# Reading side-chain swaps in a minibinder against a bacterial ferredoxin-type protein

A tryptophan near the end of the target chain offers a broad aromatic ring at a binding site made of loops. The target is a bacterial 2Fe-2S ferredoxin-type domain-containing protein, and its partner here is a helical minibinder of 93 residues. Every structure and every change in binding described below is computed, and none has been measured.

Target sequence: MAAELEAFQVTFLLPSGEQPTIPIGREEHIWDAASAAGIKLPAMCHQGYCLTCSARLVDGGEVDQTDSLVYYPEDRDAGFVLPCTGKPRSDLRLRTHQAKQMREFRKGRKLIAPYSWSEE

Starting binder sequence: SLKREIRNLEKSIKEAEKQAKDIDSYSKLSILAFAAQAMGGMPMKERRKMARKNVRKLKKMSLKQAKKYGKKFVKKMLKMNKKKLKRLKKEAN

Folding the sequences together gives this model.
Amino acid sequence: MAAELEAFQVTFLLPSGEQPTIPIGREEHIWDAASAAGIKLPAMCHQGYCLTCSARLVDGGEVDQTDSLVYYPEDRDAGFVLPCTGKPRSDLRLRTHQAKQMREFRKGRKLIAPYSWSEE
Amino acid sequence: SLKREIRNLEKSIKEAEKQAKDIDSYSKLSILAFAAQAMGGMPMKERRKMARKNVRKLKKMSLKQAKKYGKKFVKKMLKMNKKKLKRLKKEAN
């Protein structure tokens, strides 16, 4: 019960330069909580495969990505996060709008970077 | 725009054909990613539905079965995408 009510401070480093911080529960998907707080983040599939929502950890931290359809150990090691299926396990600082960077990272390591029809 | 849609579909087809040559070396996770990439020509609503179905199916398969399923799935998607590409190019002229 108490662990399920645990919340973490999550800061989004947006392309605008804004850095809003909101509390996000350990069992909430990061994208959904951001959306509810009026923070506009990219997304398409909401299932953790298309990479549109990609973000990157700045100061370390932990994110549970077990809800993601396609998330490699290499992505975790490089600090990439898929907020649409990611749940916080610590306070986080996330650089958003990292889909291009994540795709390039995966291609450079010969991992599959699914194509997205994102309108970003 | 129609030009961007054509370009995006061409990229999806080319990448899927490239990856099809390597599928025998893929993990189940890479097979799922490969299948998702091949759906580039589908509307997003249909992609979401099919991606969920693929996950459910592959969870219950051996790696050998998953490779066979993945090859068949991508072949079907490539056929669909190439047909769509031909139609879009005719529309653009």
């Amino acid at each position: 019960m108490a662990a399920e009510l645990e919340a973490f401070q999550v800061t989004f480093l947006l392309p605008s330069g804004e850095q809003p911080t909101i509390p996000i529960g350990r069992e909430e998907h990061i994208w959904d909580a951001a959306s509810a707080a009026g923070i506009k983040l990219p997304a398409m599939c909401h299932q953790g495969y298309c990479l549109t929502c990609s973000a990157r950890l700045v100061d370390g931290g932990e994110v549970d990505q077990t809800d993601s359809l396609v998330y490699y150990p290499e992505d975790r090691d490089a600090g990439f996060v898929l907020p649409c299926t990611g749940k916080p396990r610590s306070d986080l600082r996330l650089r958003t709008h990292q889909a291009k960077q994540m795709r390039e990272f995966r291609k450079g390591r010969k991992l599959i970077a699914p194509y997205s029809w994102s309108e970003e | 725009s129609l030009k961007r849609e054509i370009r995006n579909l061409e990229k999806s087809i080319k990448e899927a054909e490239k990856q099809a040559k390597d599928i025998d070396s893929y993990s189940k996770l890479s097979i799922l990613a490969f299948a998702a990439q091949a759906m580039g020509g589908m509307p997003m609503k249909e992609r979401r539905k099919m991606a969920r179905k693929n996950v459910r199916k592959l969870k219950k398969m051996s790696l050998k079965q998953a490779k066979k399923y993945g090859k068949k799935f991508v072949k079907k998607m490539l056929k669909m995408n190439k047909k769509k590409l031909k139609r879009l190019k005719k529309e653009a002229n």

In the starting model, the binder's first helix lies against that tryptophan, W117, and the nearby Y115. Its second helix covers target residues V70, Y72, I112 and P114, and its third reaches target M44 and L69. Each variant makes a single swap in the best design so far, called the template, and is compared with it.

## 1. M to P at position 44

Binder M44, in the third helix, rests against the target's own M44. With proline in its place, the variant is a poorer predicted binder, and the template keeps methionine.

No reliable bound arrangement emerges, so there are no new contacts to read. Proline lacks a backbone NH and restricts the chain, so it may disturb the helix as well as removing a flexible, nonpolar side chain.

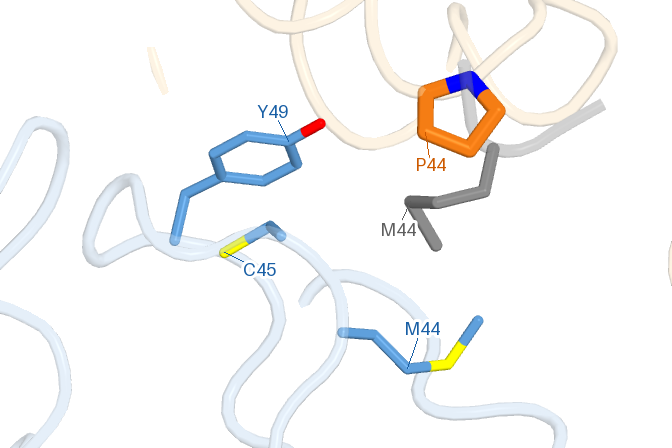
M to P at position 44 near target M44, C45 and Y49, with the old side chain in gray, the new one in orange and target residues in blue. Here and below, any dashes link polar atoms that lie close in one sampled model; some don't hold up in repeat predictions, and the text doesn't count them.

## 2. A to M at position 51

Further along the third helix, binder A51 only grazes target Q47 and L69. Swapping it for methionine is computed to be strongly favorable, and this variant becomes the template.

M51 lies against target Y49 and L69, while binder L32 gains contact with target L69 and V70. The likely explanation is that a long, adaptable side chain fills space that alanine's methyl group leaves empty between an aromatic ring and a leucine.

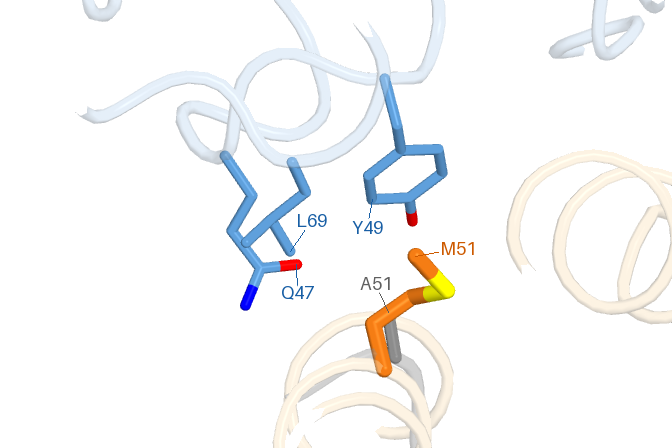
A to M at position 51, with target Q47, Y49 and L69.

## 3. N to R at position 8

In the first helix, binder N8 hydrogen-bonds to target Y115 and sits against both Y115 and W117. Arginine here makes a far poorer predicted binder, so asparagine stays.

The variant cannot be placed on the target with confidence. Arginine often pairs well with aromatic rings, but its length or its positive charge may be hard to accommodate at this spot.

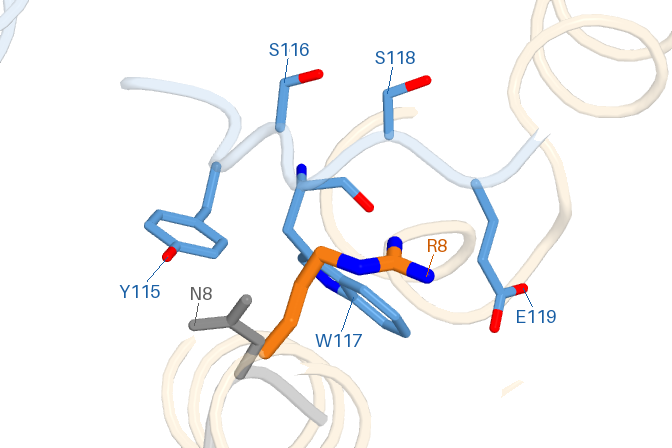
N to R at position 8, overlaid on the template's pose, with target Y115, W117 and neighboring residues.

## 4. S to F at position 30

Binder S30, in the second helix, forms a hydrogen bond with target Y72. The swap to phenylalanine is computed to be strongly unfavorable and is dropped.

The modelling gives no trustworthy complex. Phenylalanine has no hydroxyl to offer the tyrosine, and its ring is probably too bulky for a space that suits serine. This variant cannot separate the two effects.

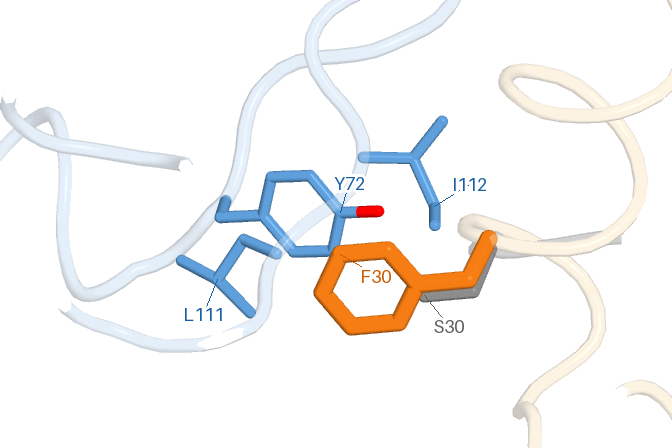
S to F at position 30, overlaid on the template's pose, with target Y72, L111 and I112.

## 5. R to N at position 48

From the third helix, binder R48 hydrogen-bonds to the backbone of target M44 and C45. It also leans on target Q47 and bonds to it through its own backbone. Asparagine at this position gives a better predicted binder, and N48 joins M51 in the template.

N48 keeps the bond to the C45 backbone and the contact with Q47, and it now both touches and hydrogen-bonds to target Y49. A short amide, able to donate and accept hydrogen bonds, seems to match this loop better. Other contacts shift too: binder K11 and S12 reach target W117, while target Y115 loses its bond to binder N8 and its contact with binder Q37, and binder L32 leaves target L69.

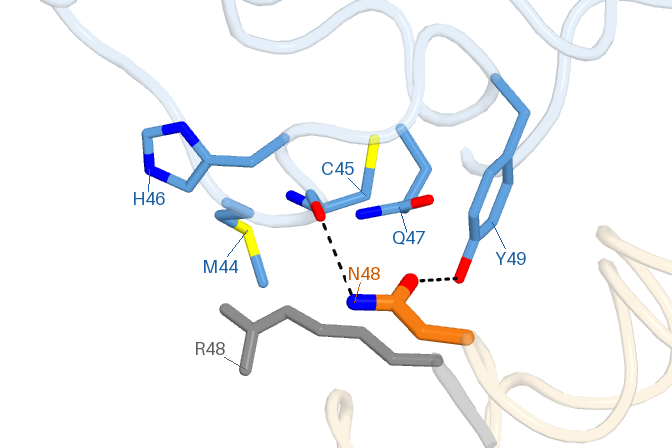
R to N at position 48, with target M44, C45, H46, Q47 and Y49.

## 6. F to L at position 34

Binder F34, in the second helix, makes only glancing contact with target I112. Replacing it with leucine is computed to be favorable, and L34 is carried forward.

Leucine is just as marginal against I112, so the local contacts do not explain the gain. A salt bridge appears elsewhere, between binder R4 and target E120, though its appearance does not establish it as the cause.

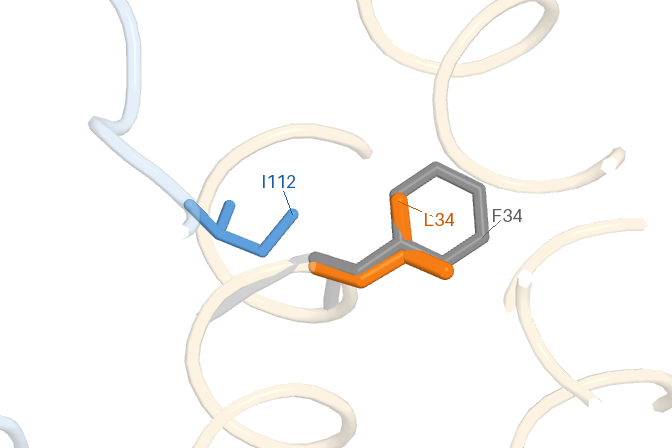
F to L at position 34, with target I112.

## 7. N to H at position 48

Binder N48 hydrogen-bonds to target Y49 and the C45 backbone, and nestles against Q47 and Y49. The histidine variant is a poorer predicted binder, which leaves asparagine in the template.

H48 preserves those interactions and adds packing against C45, while the bridge from binder R4 to target E120 disappears. The larger ring may meet the same partners with less comfortable geometry. Extra contact does not guarantee a better fit.

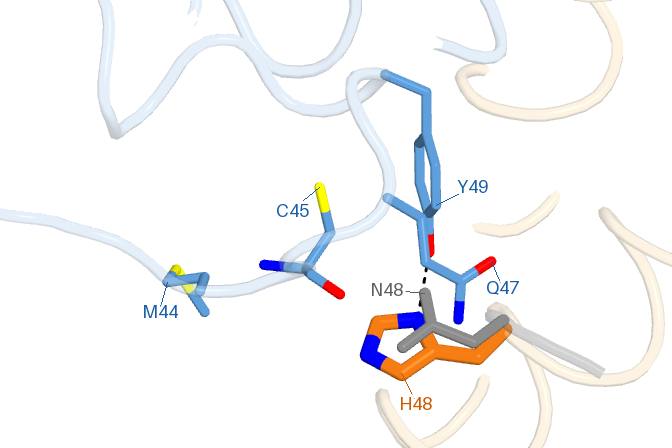
N to H at position 48, with target M44, C45, Q47 and Y49.

## 8. A to V at position 33

Binder A33, in the second helix, tucks against target V70 and I112. Valine in its place is computed to be strongly unfavorable, and the template is unchanged.

V33 touches target Y72, A113 and P114 as well as the original partners. However, binder L32 loses target V70, binder A36 loses target P114, and binder R4 loses its salt bridge. This suggests that the branched side chain acts as a wedge, holding neighboring parts of the helix off the target.

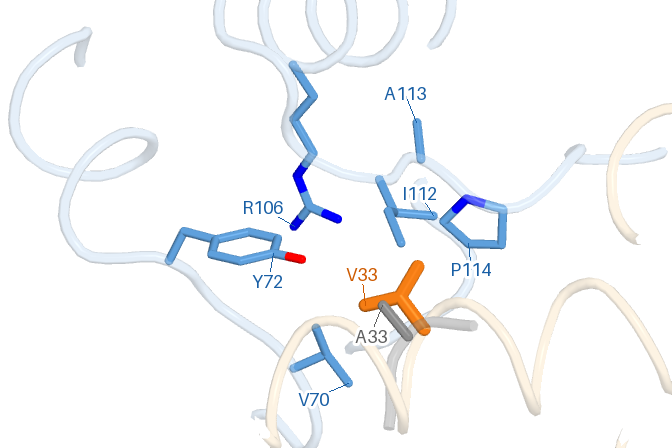
A to V at position 33, with target V70, Y72, R106, I112, A113 and P114.

## 9. A to Y at position 33

The same binder alanine, against target V70 and I112, now becomes tyrosine. The result is a far poorer predicted binder, and A33 is retained.

No dependable binding pose is found. Taken with the valine variant, this points to a tight space that admits a methyl group but has little room for either a branch or a ring.

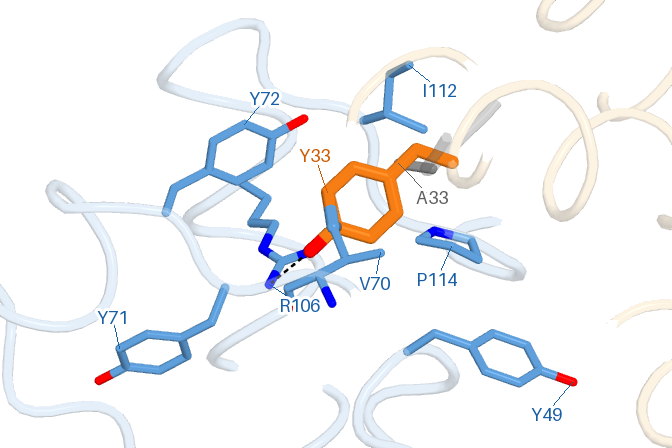
A to Y at position 33, with surrounding target residues including V70, Y72, I112 and P114.

## 10. S to N at position 12

Binder S12, in the first helix, sits against target W117. With asparagine there, predicted binding is about the same, and the template keeps serine.

N12 no longer rests on the tryptophan and merely brushes target Y115. The serine's contact with W117 therefore seems to contribute little.

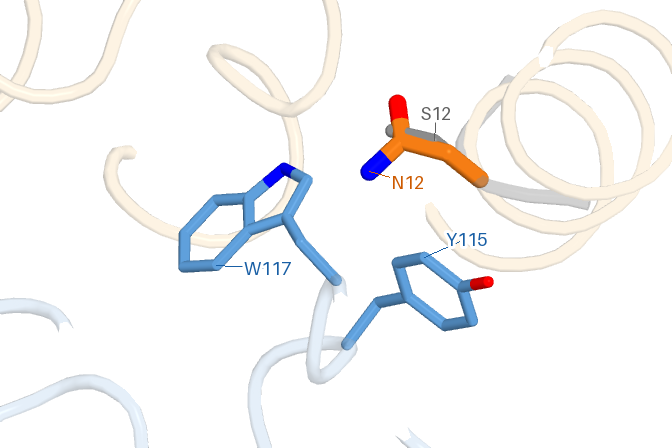
S to N at position 12, with target Y115 and W117.

## 11. M to V at position 51

In the current template, binder M51 lies against target Y49. Shortening it to valine is computed to be unfavorable, so methionine remains.

V51 still touches Y49, so the identity of the partner does not explain the difference. Methionine has now outperformed both alanine and valine, plausibly because its reach lets it fill the space more fully. Valine's branching next to the backbone also makes it less suited to a helix.

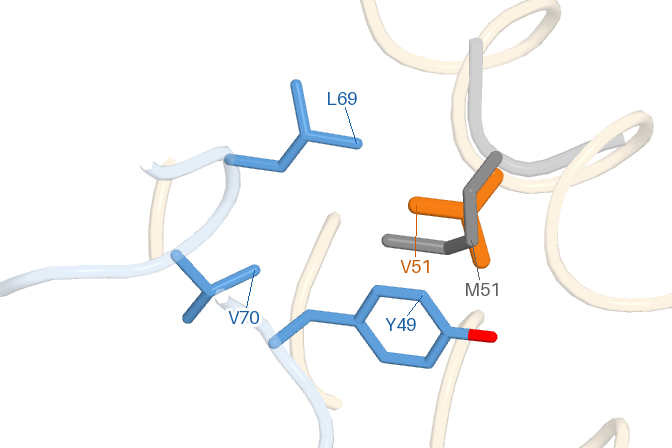
M to V at position 51, with target Y49, L69 and V70.

## 12. S to T at position 12

This swap adds a methyl group to binder S12, the serine beside target W117, making it threonine. The variant is neither a better nor a poorer predicted binder and is not adopted.

T12 only skims W117. Both replacements at this position loosen that contact without a clear penalty, which suggests a tolerant site, at least for small polar residues.

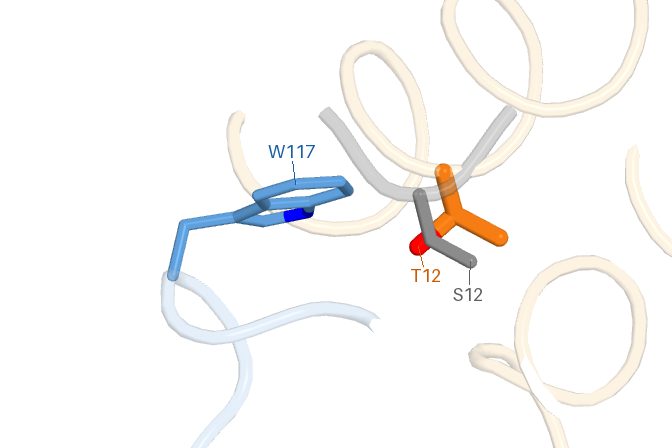
S to T at position 12, with target W117.

## 13. N to V at position 8

In the present template, binder N8 again hydrogen-bonds to target Y115 and contacts both Y115 and W117. Valine is computed to be roughly neutral, and N8 stays.

V8 keeps the contact with W117 but gives up Y115, and binder R4's salt bridge is lost. The hydrogen bond to Y115 thus appears dispensable. Arginine's large penalty at this position more likely comes from its size or charge than from removing asparagine.

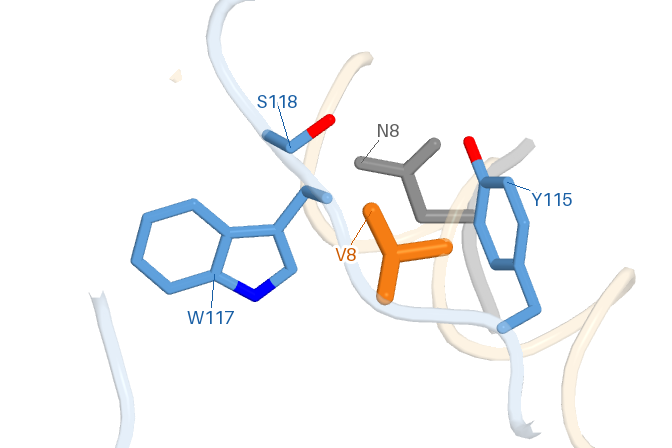
N to V at position 8, with target Y115, W117 and S118.

## 14. L to W at position 29

Binder L29, in the second helix, covers target V70 and Y72. Tryptophan yields a poorer predicted binder, and leucine is kept.

W29 reaches the same partners, but binder L32 comes away from target V70 and binder R4 loses its salt bridge. The large ring probably crowds a patch that leucine already covers well.

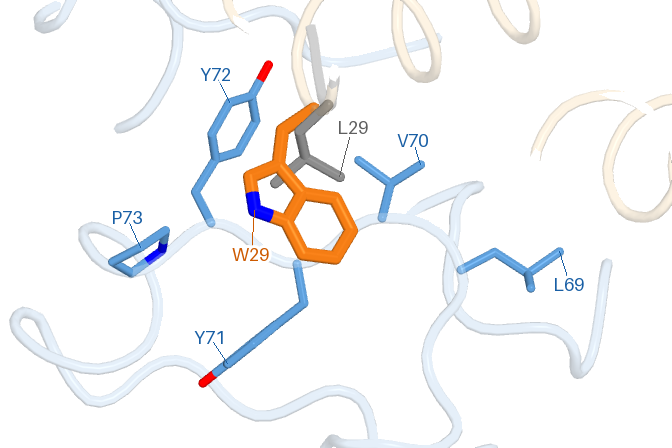
L to W at position 29, with target L69, V70, Y71, Y72 and P73.

## 15. G to I at position 40

Binder G40, in the loop between the second and third helices, has only a faint contact with target W117 in this template. Putting isoleucine there leaves predicted binding essentially unchanged, so glycine stays.

I40 settles against target Y115 and W117. Binder A33 gains contact with target P114, and binder R47 bonds to target Y115. In exchange, binder L29 and L32 both lose target V70, and binder R4's bridge opens. Gains on one side of the interface seem to offset losses on the other.

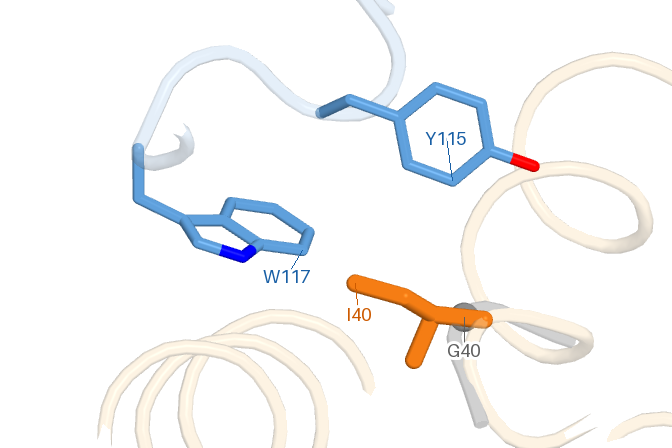
G to I at position 40, with target Y115 and W117.

## 16. L to W at position 32

Binder L32, in the second helix, rests on target V70. The swap to tryptophan is computed to be unfavorable and is left behind.

W32 trades that contact for a hydrogen bond to the backbone of target L69. Binder M51 regains contact with L69, while binder R4's salt bridge is lost. The new bond apparently does not make up for fitting a bulky ring where leucine meets the valine.

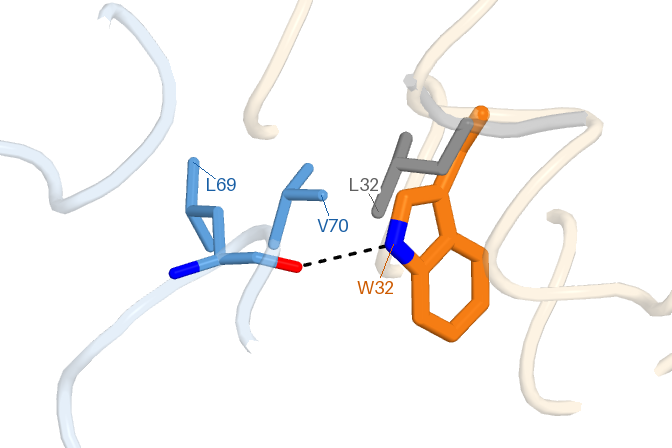
L to W at position 32, with target L69 and V70.

## 17. Y to W at position 26

In the loop before the second helix, binder Y26 lies against target I112. With tryptophan, the variant is a poorer predicted binder, and the template retains tyrosine.

W26 still touches I112, binder A33 gains target P114, and binder R4's bridge is absent. These contacts offer no clear explanation, since neutral variants lose that bridge too. The smaller ring may simply fit better.

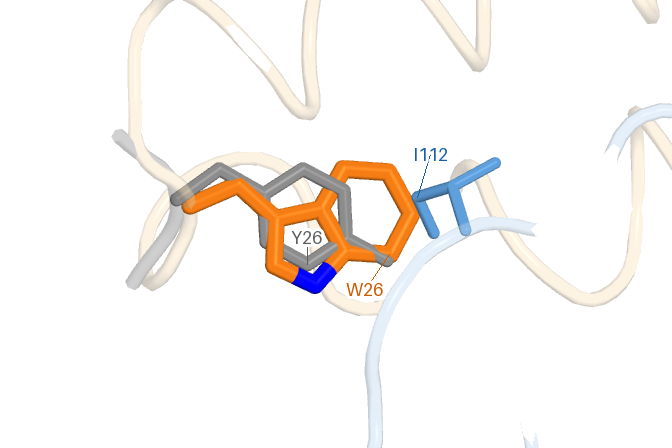
Y to W at position 26, with target I112.

## 18. R to K at position 4

Binder R4, early in the first helix, forms the salt bridge with target E120. Lysine is computed to make no appreciable difference, so arginine is kept.

K4 touches E120 without forming a salt bridge. This supports the view that the bridge matters little, as is common for charge pairs near chain ends, where water competes for both partners.

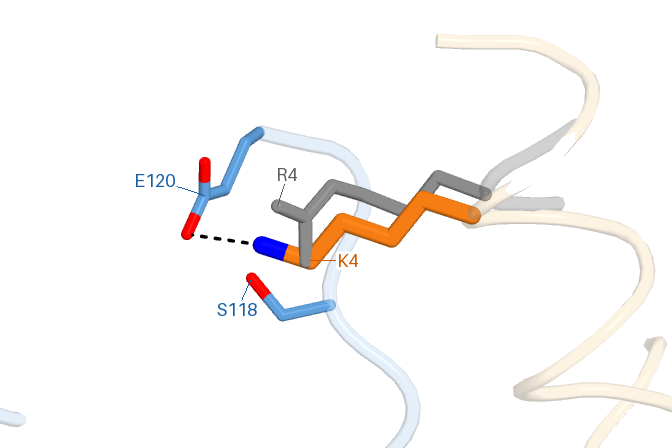
R to K at position 4, with target S118 and E120.

## The resulting design

The best design overall carries A to M at position 51, R to N at position 48 and F to L at position 34. It is a far better predicted binder than the start, and its interface is modelled with confidence.

Final binder sequence: SLKREIRNLEKSIKEAEKQAKDIDSYSKLSILALAAQAMGGMPMKERNKMMRKNVRKLKKMSLKQAKKYGKKFVKKMLKMNKKKLKRLKKEAN

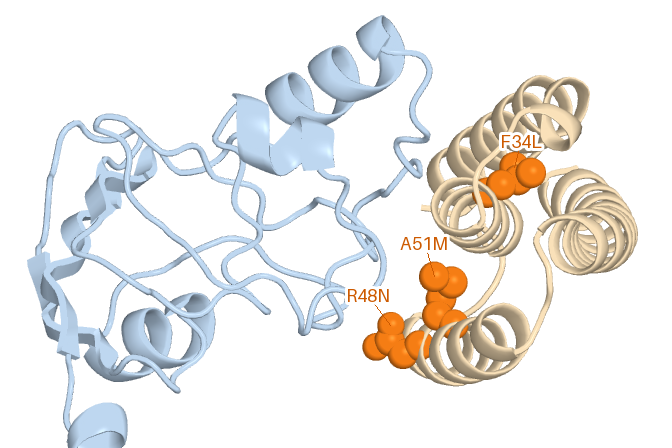
The whole final complex, with the target in pale blue, the binder in pale orange and side chains that differ from the start as orange spheres.

## What this target wants from a binder

Around target Y49, the predictions favor a long, flexible, nonpolar side chain at binder position 51 and a compact amide at position 48 that can hydrogen-bond to both the tyrosine and the C45 backbone. Nearby, methionine is preferred to proline at binder position 44.

Across target V70, Y72 and I112, they favor a close fit with modest side chains: alanine at binder position 33, serine at 30, and leucine at 29, 32 and 34, with tyrosine at 26. Added bulk is the main thing to avoid on this face, above all at positions 30 and 33.

Near target Y115, W117 and E120, the predictions are more permissive. Binder positions 4, 12 and 40 tolerate the swaps tried, and position 8 accepts asparagine or valine, though arginine there is strongly disfavored. Prominent as the tryptophan is, the predictions chiefly favor filling the space beside Y49 while letting the second helix lie close to the target.